Client: How can a nanobody grip a site that mixes oily, aromatic side chains with charged ones? My target is a polymerase beta nucleotidyltransferase domain-containing protein from Fusobacteriaceae, possibly just one domain.

Target: MKEIKDIILEELSEIEKEIVYIFGSYAKGEATRSSDVDIAVYSLKDYDSFDFFLKAQNISKRIKREVDLVQLKQSSTVFQKEVIENGKVIFERSAIEREKFELLVFKKYSRLNEERKKIIENYGVEL

Starting nanobody: QVQLQESGGGLVQAGGSLRLSCAASGHISEDALMGWFRQAPGKEREFVGAILLSEGRVSYADSVKDRFTISRDNAKNTVYLEMNNLKPEDTAVYYCAAAEQVRPYSGGMLRFAYWGQGTQVTVSS

The two are predicted to dock like this:
Amino acid sequence: MKEIKDIILEELSEIEKEIVYIFGSYAKGEATRSSDVDIAVYSLKDYDSFDFFLKAQNISKRIKREVDLVQLKQSSTVFQKEVIENGKVIFERSAIEREKFELLVFKKYSRLNEERKKIIENYGVEL
Amino acid sequence: QVQLQESGGGLVQAGGSLRLSCAASGHISEDALMGWFRQAPGKEREFVGAILLSEGRVSYADSVKDRFTISRDNAKNTVYLEMNNLKPEDTAVYYCAAAEQVRPYSGGMLRFAYWGQGTQVTVSS
Repeated sequence: MKEIKDIILEELSEIEKEIVYIFGSYAKGEATRSSDVDIAVYSLKDYDSFDFFLKAQNISKRIKREVDLVQLKQSSTVFQKEVIENGKVIFERSAIEREKFELLVFKKYSRLNEERKKIIENYGVEL
Repeated sequence: QVQLQESGGGLVQAGGSLRLSCAASGHISEDALMGWFRQAPGKEREFVGAILLSEGRVSYADSVKDRFTISRDNAKNTVYLEMNNLKPEDTAVYYCAAAEQVRPYSGGMLRFAYWGQGTQVTVSS
């Protein structure tokens, strides 16, 4: 983890980033030596998907594993919540700002669930 | 569903050139990412280069950057890898791959989901 973490952060040094997570099977401790490494970057800037893909390939070459690299800001609240709950933070610019971001995601997720419950309860459809 | 078919592999002398083709069939987006990978015996699969079909923008691994060229013919749904100044170290099975956007709900993440069967390139000294 530490050696892979250092490689990841070195390759992401050009990215203006607030938080970096590792998530998926690698973060859960279910990883094998050939398991993919899933990386999510929270940045206030939008980056080109091709450039992110190329960075993923550079990381992959160095750590000898398949790598996915995701722009978290552009992702859905559901996906953000899954990354936050199941991932591990390997970089944060500010712990306080990370906690604020994570709290906001959980609040948005909770609101989505309450609105979904209201729709189900109000329409109560038995199919 | 995308099917990929490589061709053009073979035996070539060091310093020579070879052109690989990858024909795509099935549903492929005009903005797809297509790539070339290679795997030598006993080694991990290695990224060679990729092309974004919509823009023609290419990128290469450092090891091949000044010797290999990737191009496209969108009318034929075909991507090419032109390999020049070949070295014995370039000996490998070369794979064509196509990416799709990964679900769930990730913004812009690309993962190669479709792979060809590979074509052997052997560079003799």

Consultant: It must cover nonpolar surface without leaving buried charges unpaired. All structures and outcomes here are computed, not measured. Numbering is sequential along each chain, and mutations are always the nanobody's. The starting design has no reliable pose.

Client: What about R57Q in CDR2 with R111Y in CDR3?

Consultant: That design scores below the start. Both mutations remove a positive charge, but without a dependable pose, contacts cannot explain the drop.

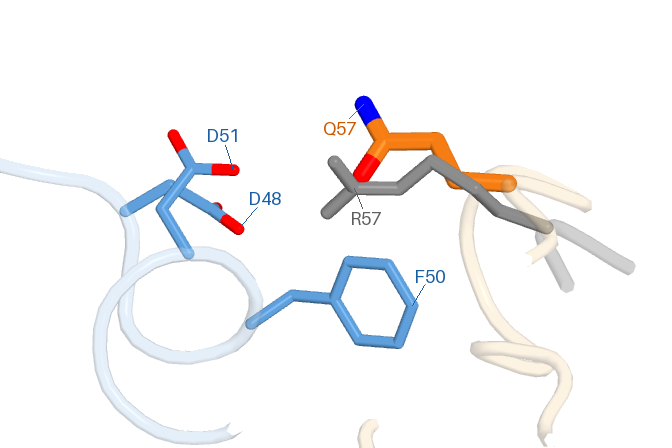
R57Q near target D48, F50 and D51, with old side chains gray, new ones orange and target residues blue. Dashes in these pictures mark polar contacts in a single prediction; only those that persist from model to model count as bonds in the text.

Client: And R57G with Y105W in CDR3?

Consultant: It also scores below the start. One side chain disappears and an aromatic grows, while placement remains uncertain.

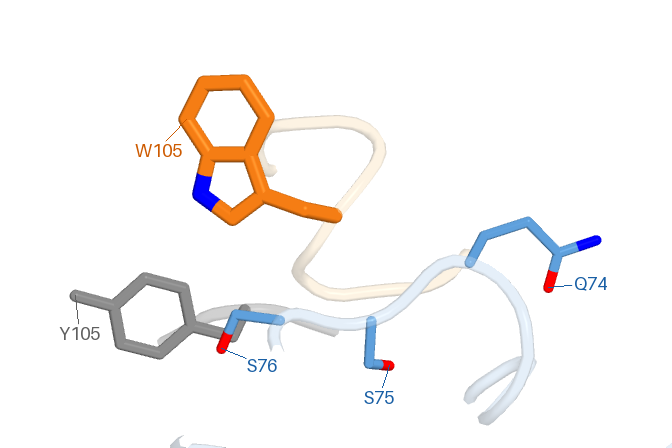
Y105W near target Q74, S75 and S76, with the old binder laid onto the new pose.

Client: Suppose CDR3 takes Y105G and G107P?

Consultant: The pair scores level with the start, which stays. Glycine loosens a backbone and proline restricts it, but no convincing pose emerges.

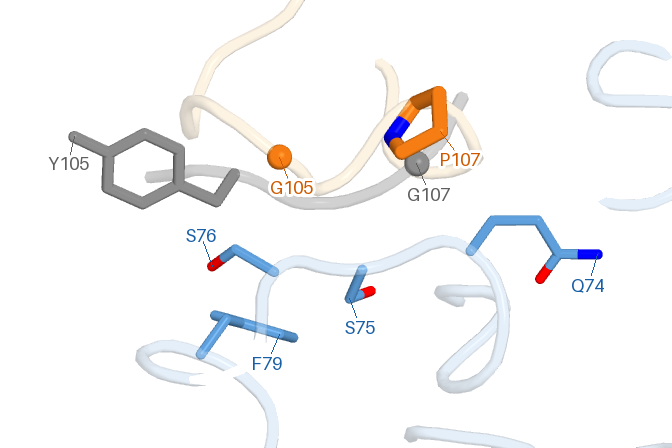
Y105G and G107P near target Q74, S75, S76 and F79.

Client: How about R57I with G107N?

Consultant: This scores below the start, again without a trustworthy pose. Every design replacing the nanobody's R57 has fallen, though each carries a second mutation.

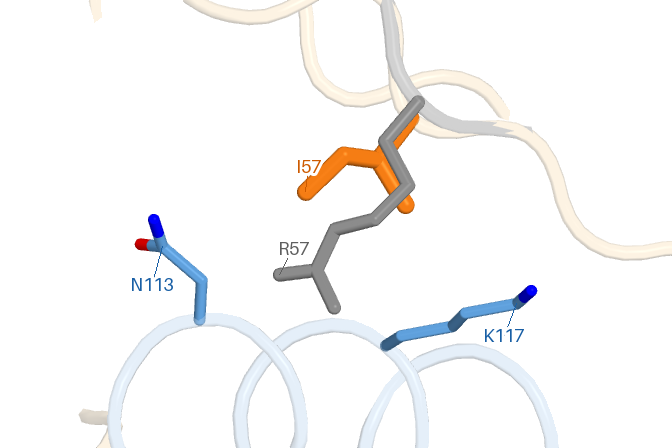
R57I near target N113 and K117, with the old binder laid onto the new pose.

Client: What do L33I in CDR1 and Y105E do?

Consultant: Together they score far above the start, becoming the best design so far. A defined pose appears, with I33 against the target's helical F50 and F53, a natural setting for a branched hydrocarbon. E105 rests on target F79 and hydrogen-bonds with target S76, including backbone to backbone. Neither mutation can be credited alone.

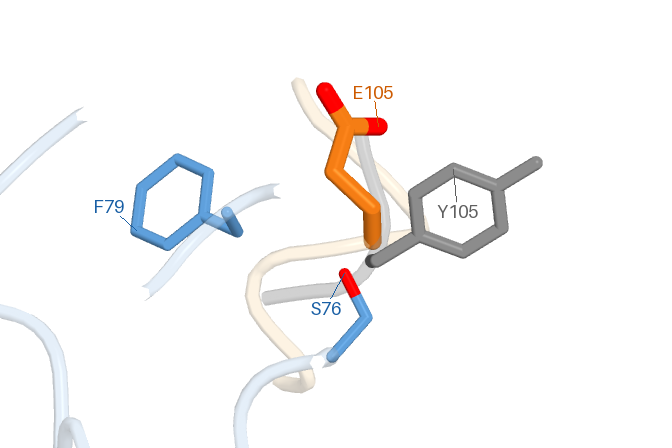
Y105E beside target S76 and F79.

Client: From there, I51R in CDR2 and S106Y in CDR3?

Consultant: They score about even with the best design so far and are not kept. I51 only grazes target F50, and arginine finds no stable partner. Y106 retains serine's contact with target F79 but loses target V70 and a backbone hydrogen bond to target S75. The nanobody's L110 gains target S49 while its E105 leaves F79, so the changes may cancel.

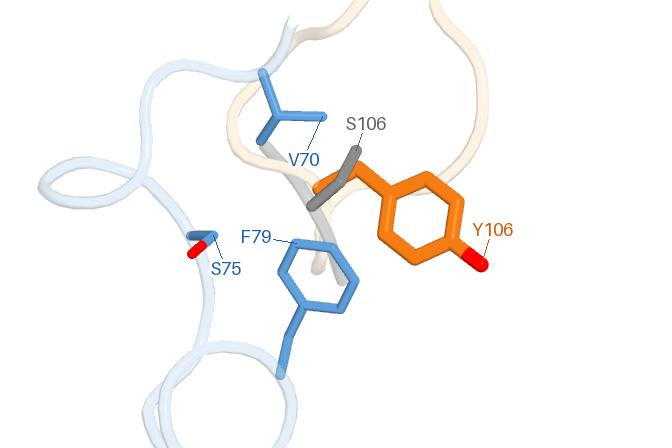
S106Y beside target V70, S75 and F79.

Client: What about E105L with R111K?

Consultant: That scores below the best design so far. R111 forms salt bridges with target D36 and D68, whereas lysine only brushes D68, perhaps lacking arginine's reach and broad charged tip. L105 keeps a hydrogen bond to target S76 but loses the backbone-to-backbone one and the contact with target F79. Either mutation could be responsible.

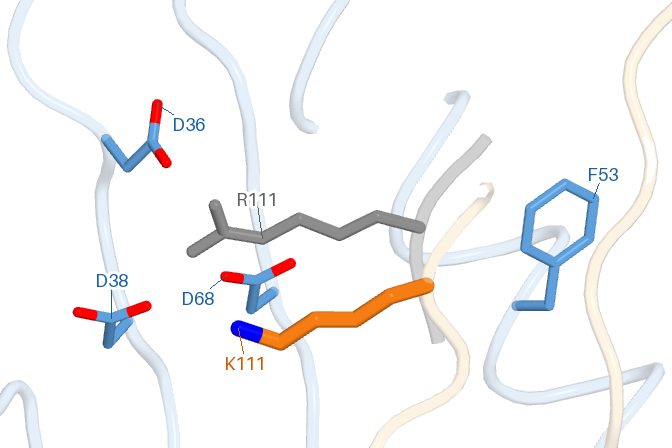
R111K with target D36, D38, F53 and D68.

Client: And F112Y alone, in CDR3?

Consultant: It scores on a par with the best design so far and is left behind. Both rings lie against target F53; tyrosine also reaches target Q57, without evident benefit.

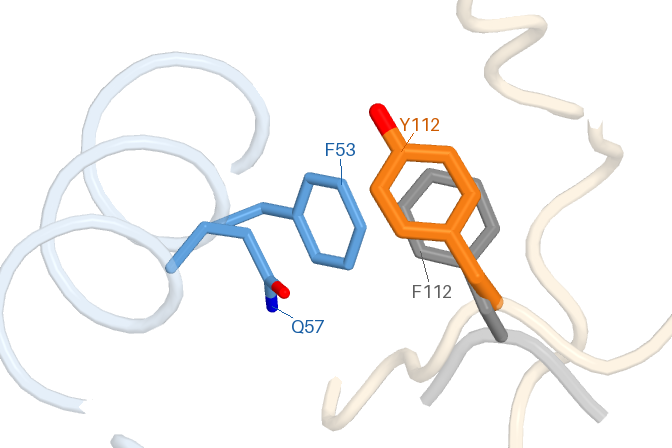
F112Y beside target F53 and Q57.

Client: Does L52V in CDR2 matter?

Consultant: Yes, it scores below the best design so far. Both side chains touch target F50, and the nanobody's F47 and S59 even gain contacts. Shorter valine may cover the ring less well, though the contacts do not establish that.

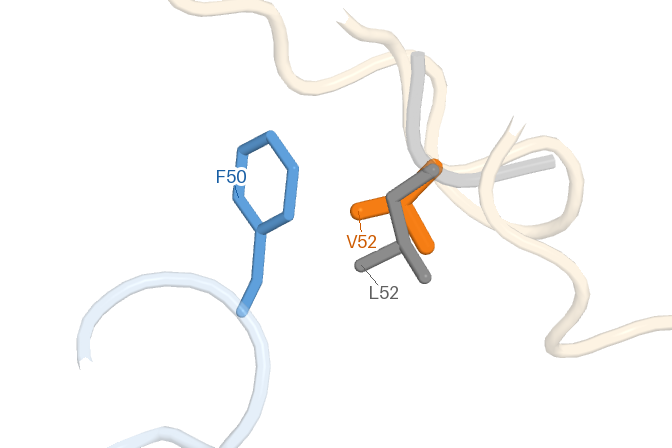
L52V beside target F50.

Client: How does F112L fare?

Consultant: It scores above the best design so far and replaces it. Leucine still meets target F53. The nanobody's framework F47 gains target L54 and Q57, while its S106 loses target V70. A smaller nonpolar side chain may let the nanobody settle better against this helix.

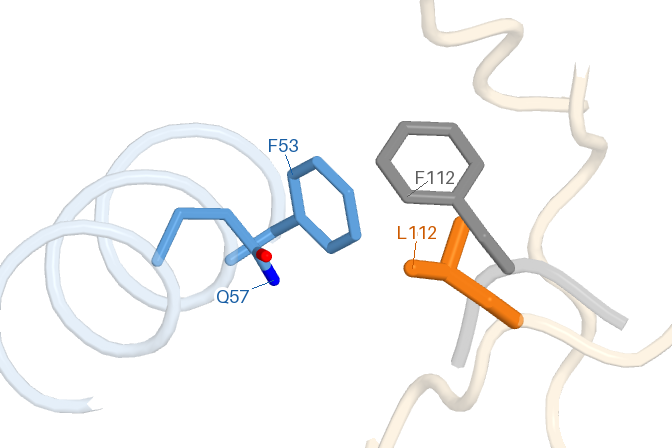
F112L beside target F53 and Q57.

Client: What if CDR3 then takes S106R and L110Y?

Consultant: The pair scores above the best design so far and is carried forward. Position 106 trades its backbone hydrogen bond to target S75 for a salt bridge with target D68, while still touching target F79. Y110 keeps leucine's contact with target S49 and adds target F53. The nanobody's G108 gains a backbone hydrogen bond to S49, and its M109 reaches target L69. Charge pairing and aromatic packing may both contribute.

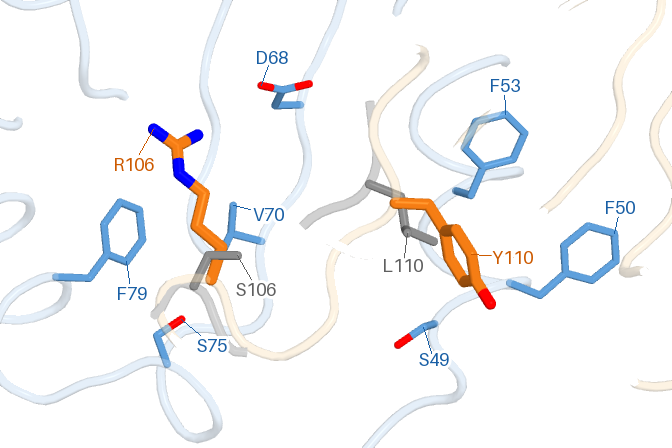
S106R and L110Y among target S49, F50, F53, D68, V70, S75 and F79.

Client: What about restoring tyrosine with E105Y?

Consultant: It scores much the same as the best design so far, so E105 stays. The backbone-to-backbone bond with target S76 survives, and the ring adds contact with target F79. Glutamate's charge therefore seems dispensable in this design.

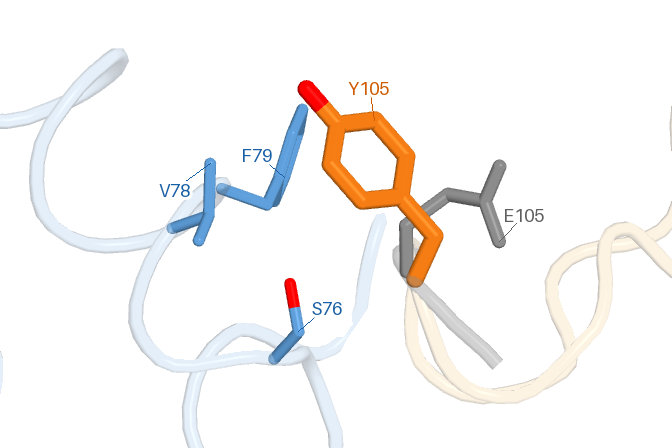
E105Y beside target S76, V78 and F79.

Client: And L52I with A99V in CDR3?

Consultant: They score far below the best design so far. Position 52 still touches target F50, and position 99 target F53. However, the nanobody's G108 loses its bond to target S49, its M109 loses target L69, and its Y110 loses F53. Branching near the backbone, or extra bulk at 99, may displace CDR3.

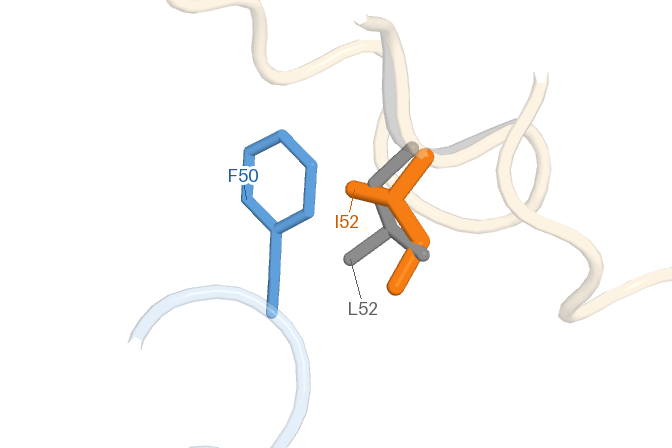
L52I beside target F50.

Client: What happens with I33Y and L52Y?

Consultant: This design scores below the best design so far. Y33 keeps target F50 but loses target F53, and Y52 gives up steady contact altogether. The nanobody's R57 loses its salt bridge to target D48. New framework contacts, including a salt bridge from E46 to target K61, suggest that the larger rings shift the pose.

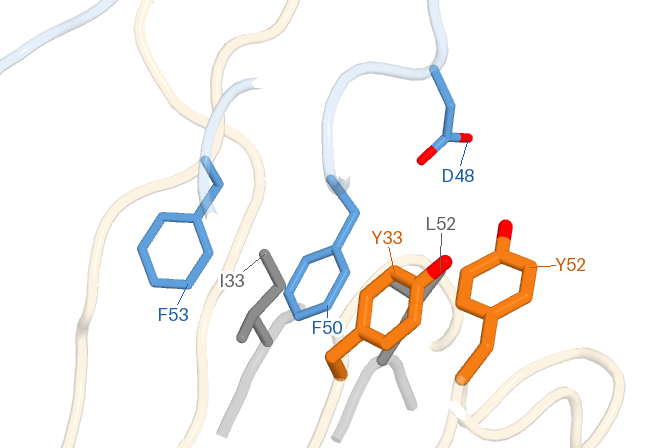
I33Y and L52Y near target D48, F50 and F53.

Client: How about R106N with L112Y?

Consultant: That scores far below the best design so far. Neutral asparagine keeps target F79 but loses the salt bridge to target D68. Y112 still touches target F53, and the nanobody's G107 gains a backbone hydrogen bond to target S75. The lost charge is a plausible cause, but a ring at 112 may also undo leucine's advantage.

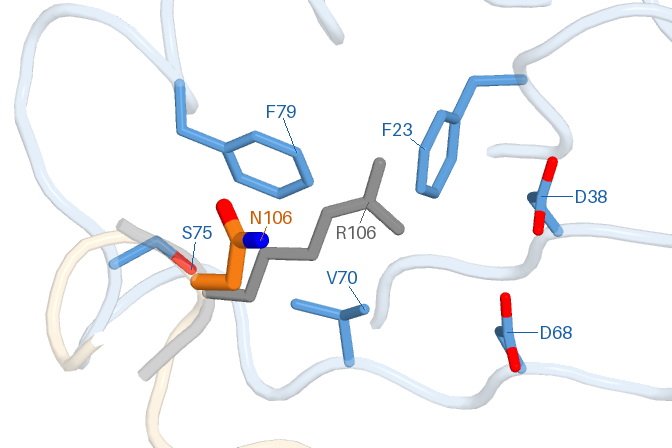
R106N with target F23, D38, D68, V70, S75 and F79.

Client: Suppose two side chains shrink, with I33V and M109A in CDR3?

Consultant: The design scores about level with the best design so far and is not adopted. V33 retains target F50 and F53. A109 keeps target V70 but loses methionine's contacts with target D68 and L69, while the nanobody's Y110 gains F50. Methionine's reach appears optional in this combination.

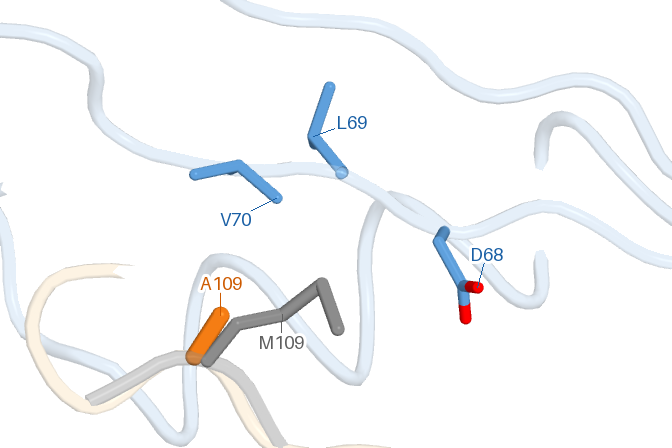
M109A beside target D68, L69 and V70.

Client: And G107N with L112V?

Consultant: They score neither clearly above nor below the best design so far, which stands. G107 skims target S49, Q71, Q74 and S75; asparagine skims only Q74. Valine preserves contact with target F53, consistent with a compact hydrocarbon sufficing there, and the nanobody's R106 gains target F23.

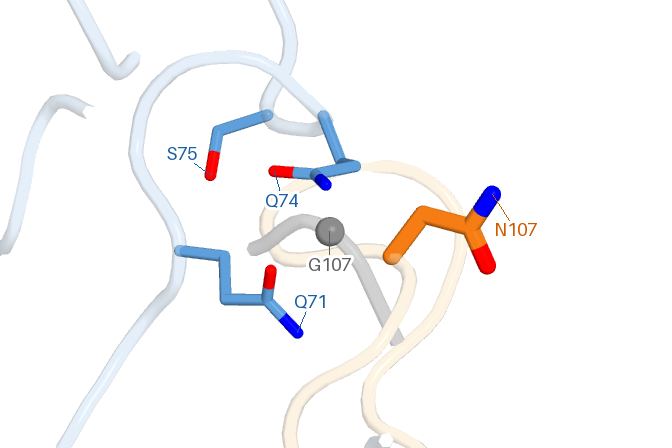
G107N near target Q71, Q74 and S75.

Client: Which design is best overall?

Consultant: The one carrying L33I, Y105E, S106R, L110Y and F112L. It scores far above the start, with a confidently predicted interface.

Its sequence: QVQLQESGGGLVQAGGSLRLSCAASGHISEDAIMGWFRQAPGKEREFVGAILLSEGRVSYADSVKDRFTISRDNAKNTVYLEMNNLKPEDTAVYYCAAAEQVRPERGGMYRLAYWGQGTQVTVSS

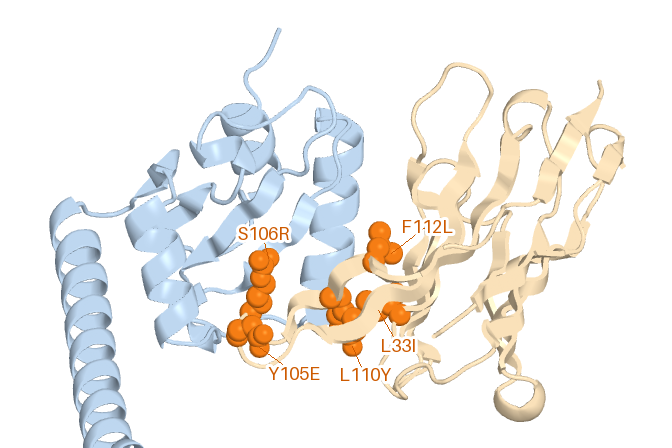
The final complex, with the target pale blue, the nanobody pale orange and side chains differing from the start as orange spheres.

Client: What does this target want from a binder?

Consultant: The predictions favor closely fitted nonpolar side chains around target F50 and F53. On the nanobody, that means isoleucine or valine at 33, leucine at 52, alanine at 99, tyrosine at 110 and leucine or valine at 112, with framework F47 against target L54 and Q57.

They also favor positive charge facing the target's acids. The nanobody's R106 and R111 pair with target D68, and its R57 with target D48 and D51, though no arginine's contribution is isolated. Framework R45 pairs with target E66. Nanobody positions 105 and 108 supply backbone hydrogen bonds to target S76 and S49, respectively, and 105 accepts glutamate or tyrosine.

The predictions argue against shortening the nanobody's L52, putting rings at both 33 and 52, combining L52I with A99V, or replacing its arginines at 57, 106 and 111. Around the target's phenylalanines, fit appears to matter more than bulk.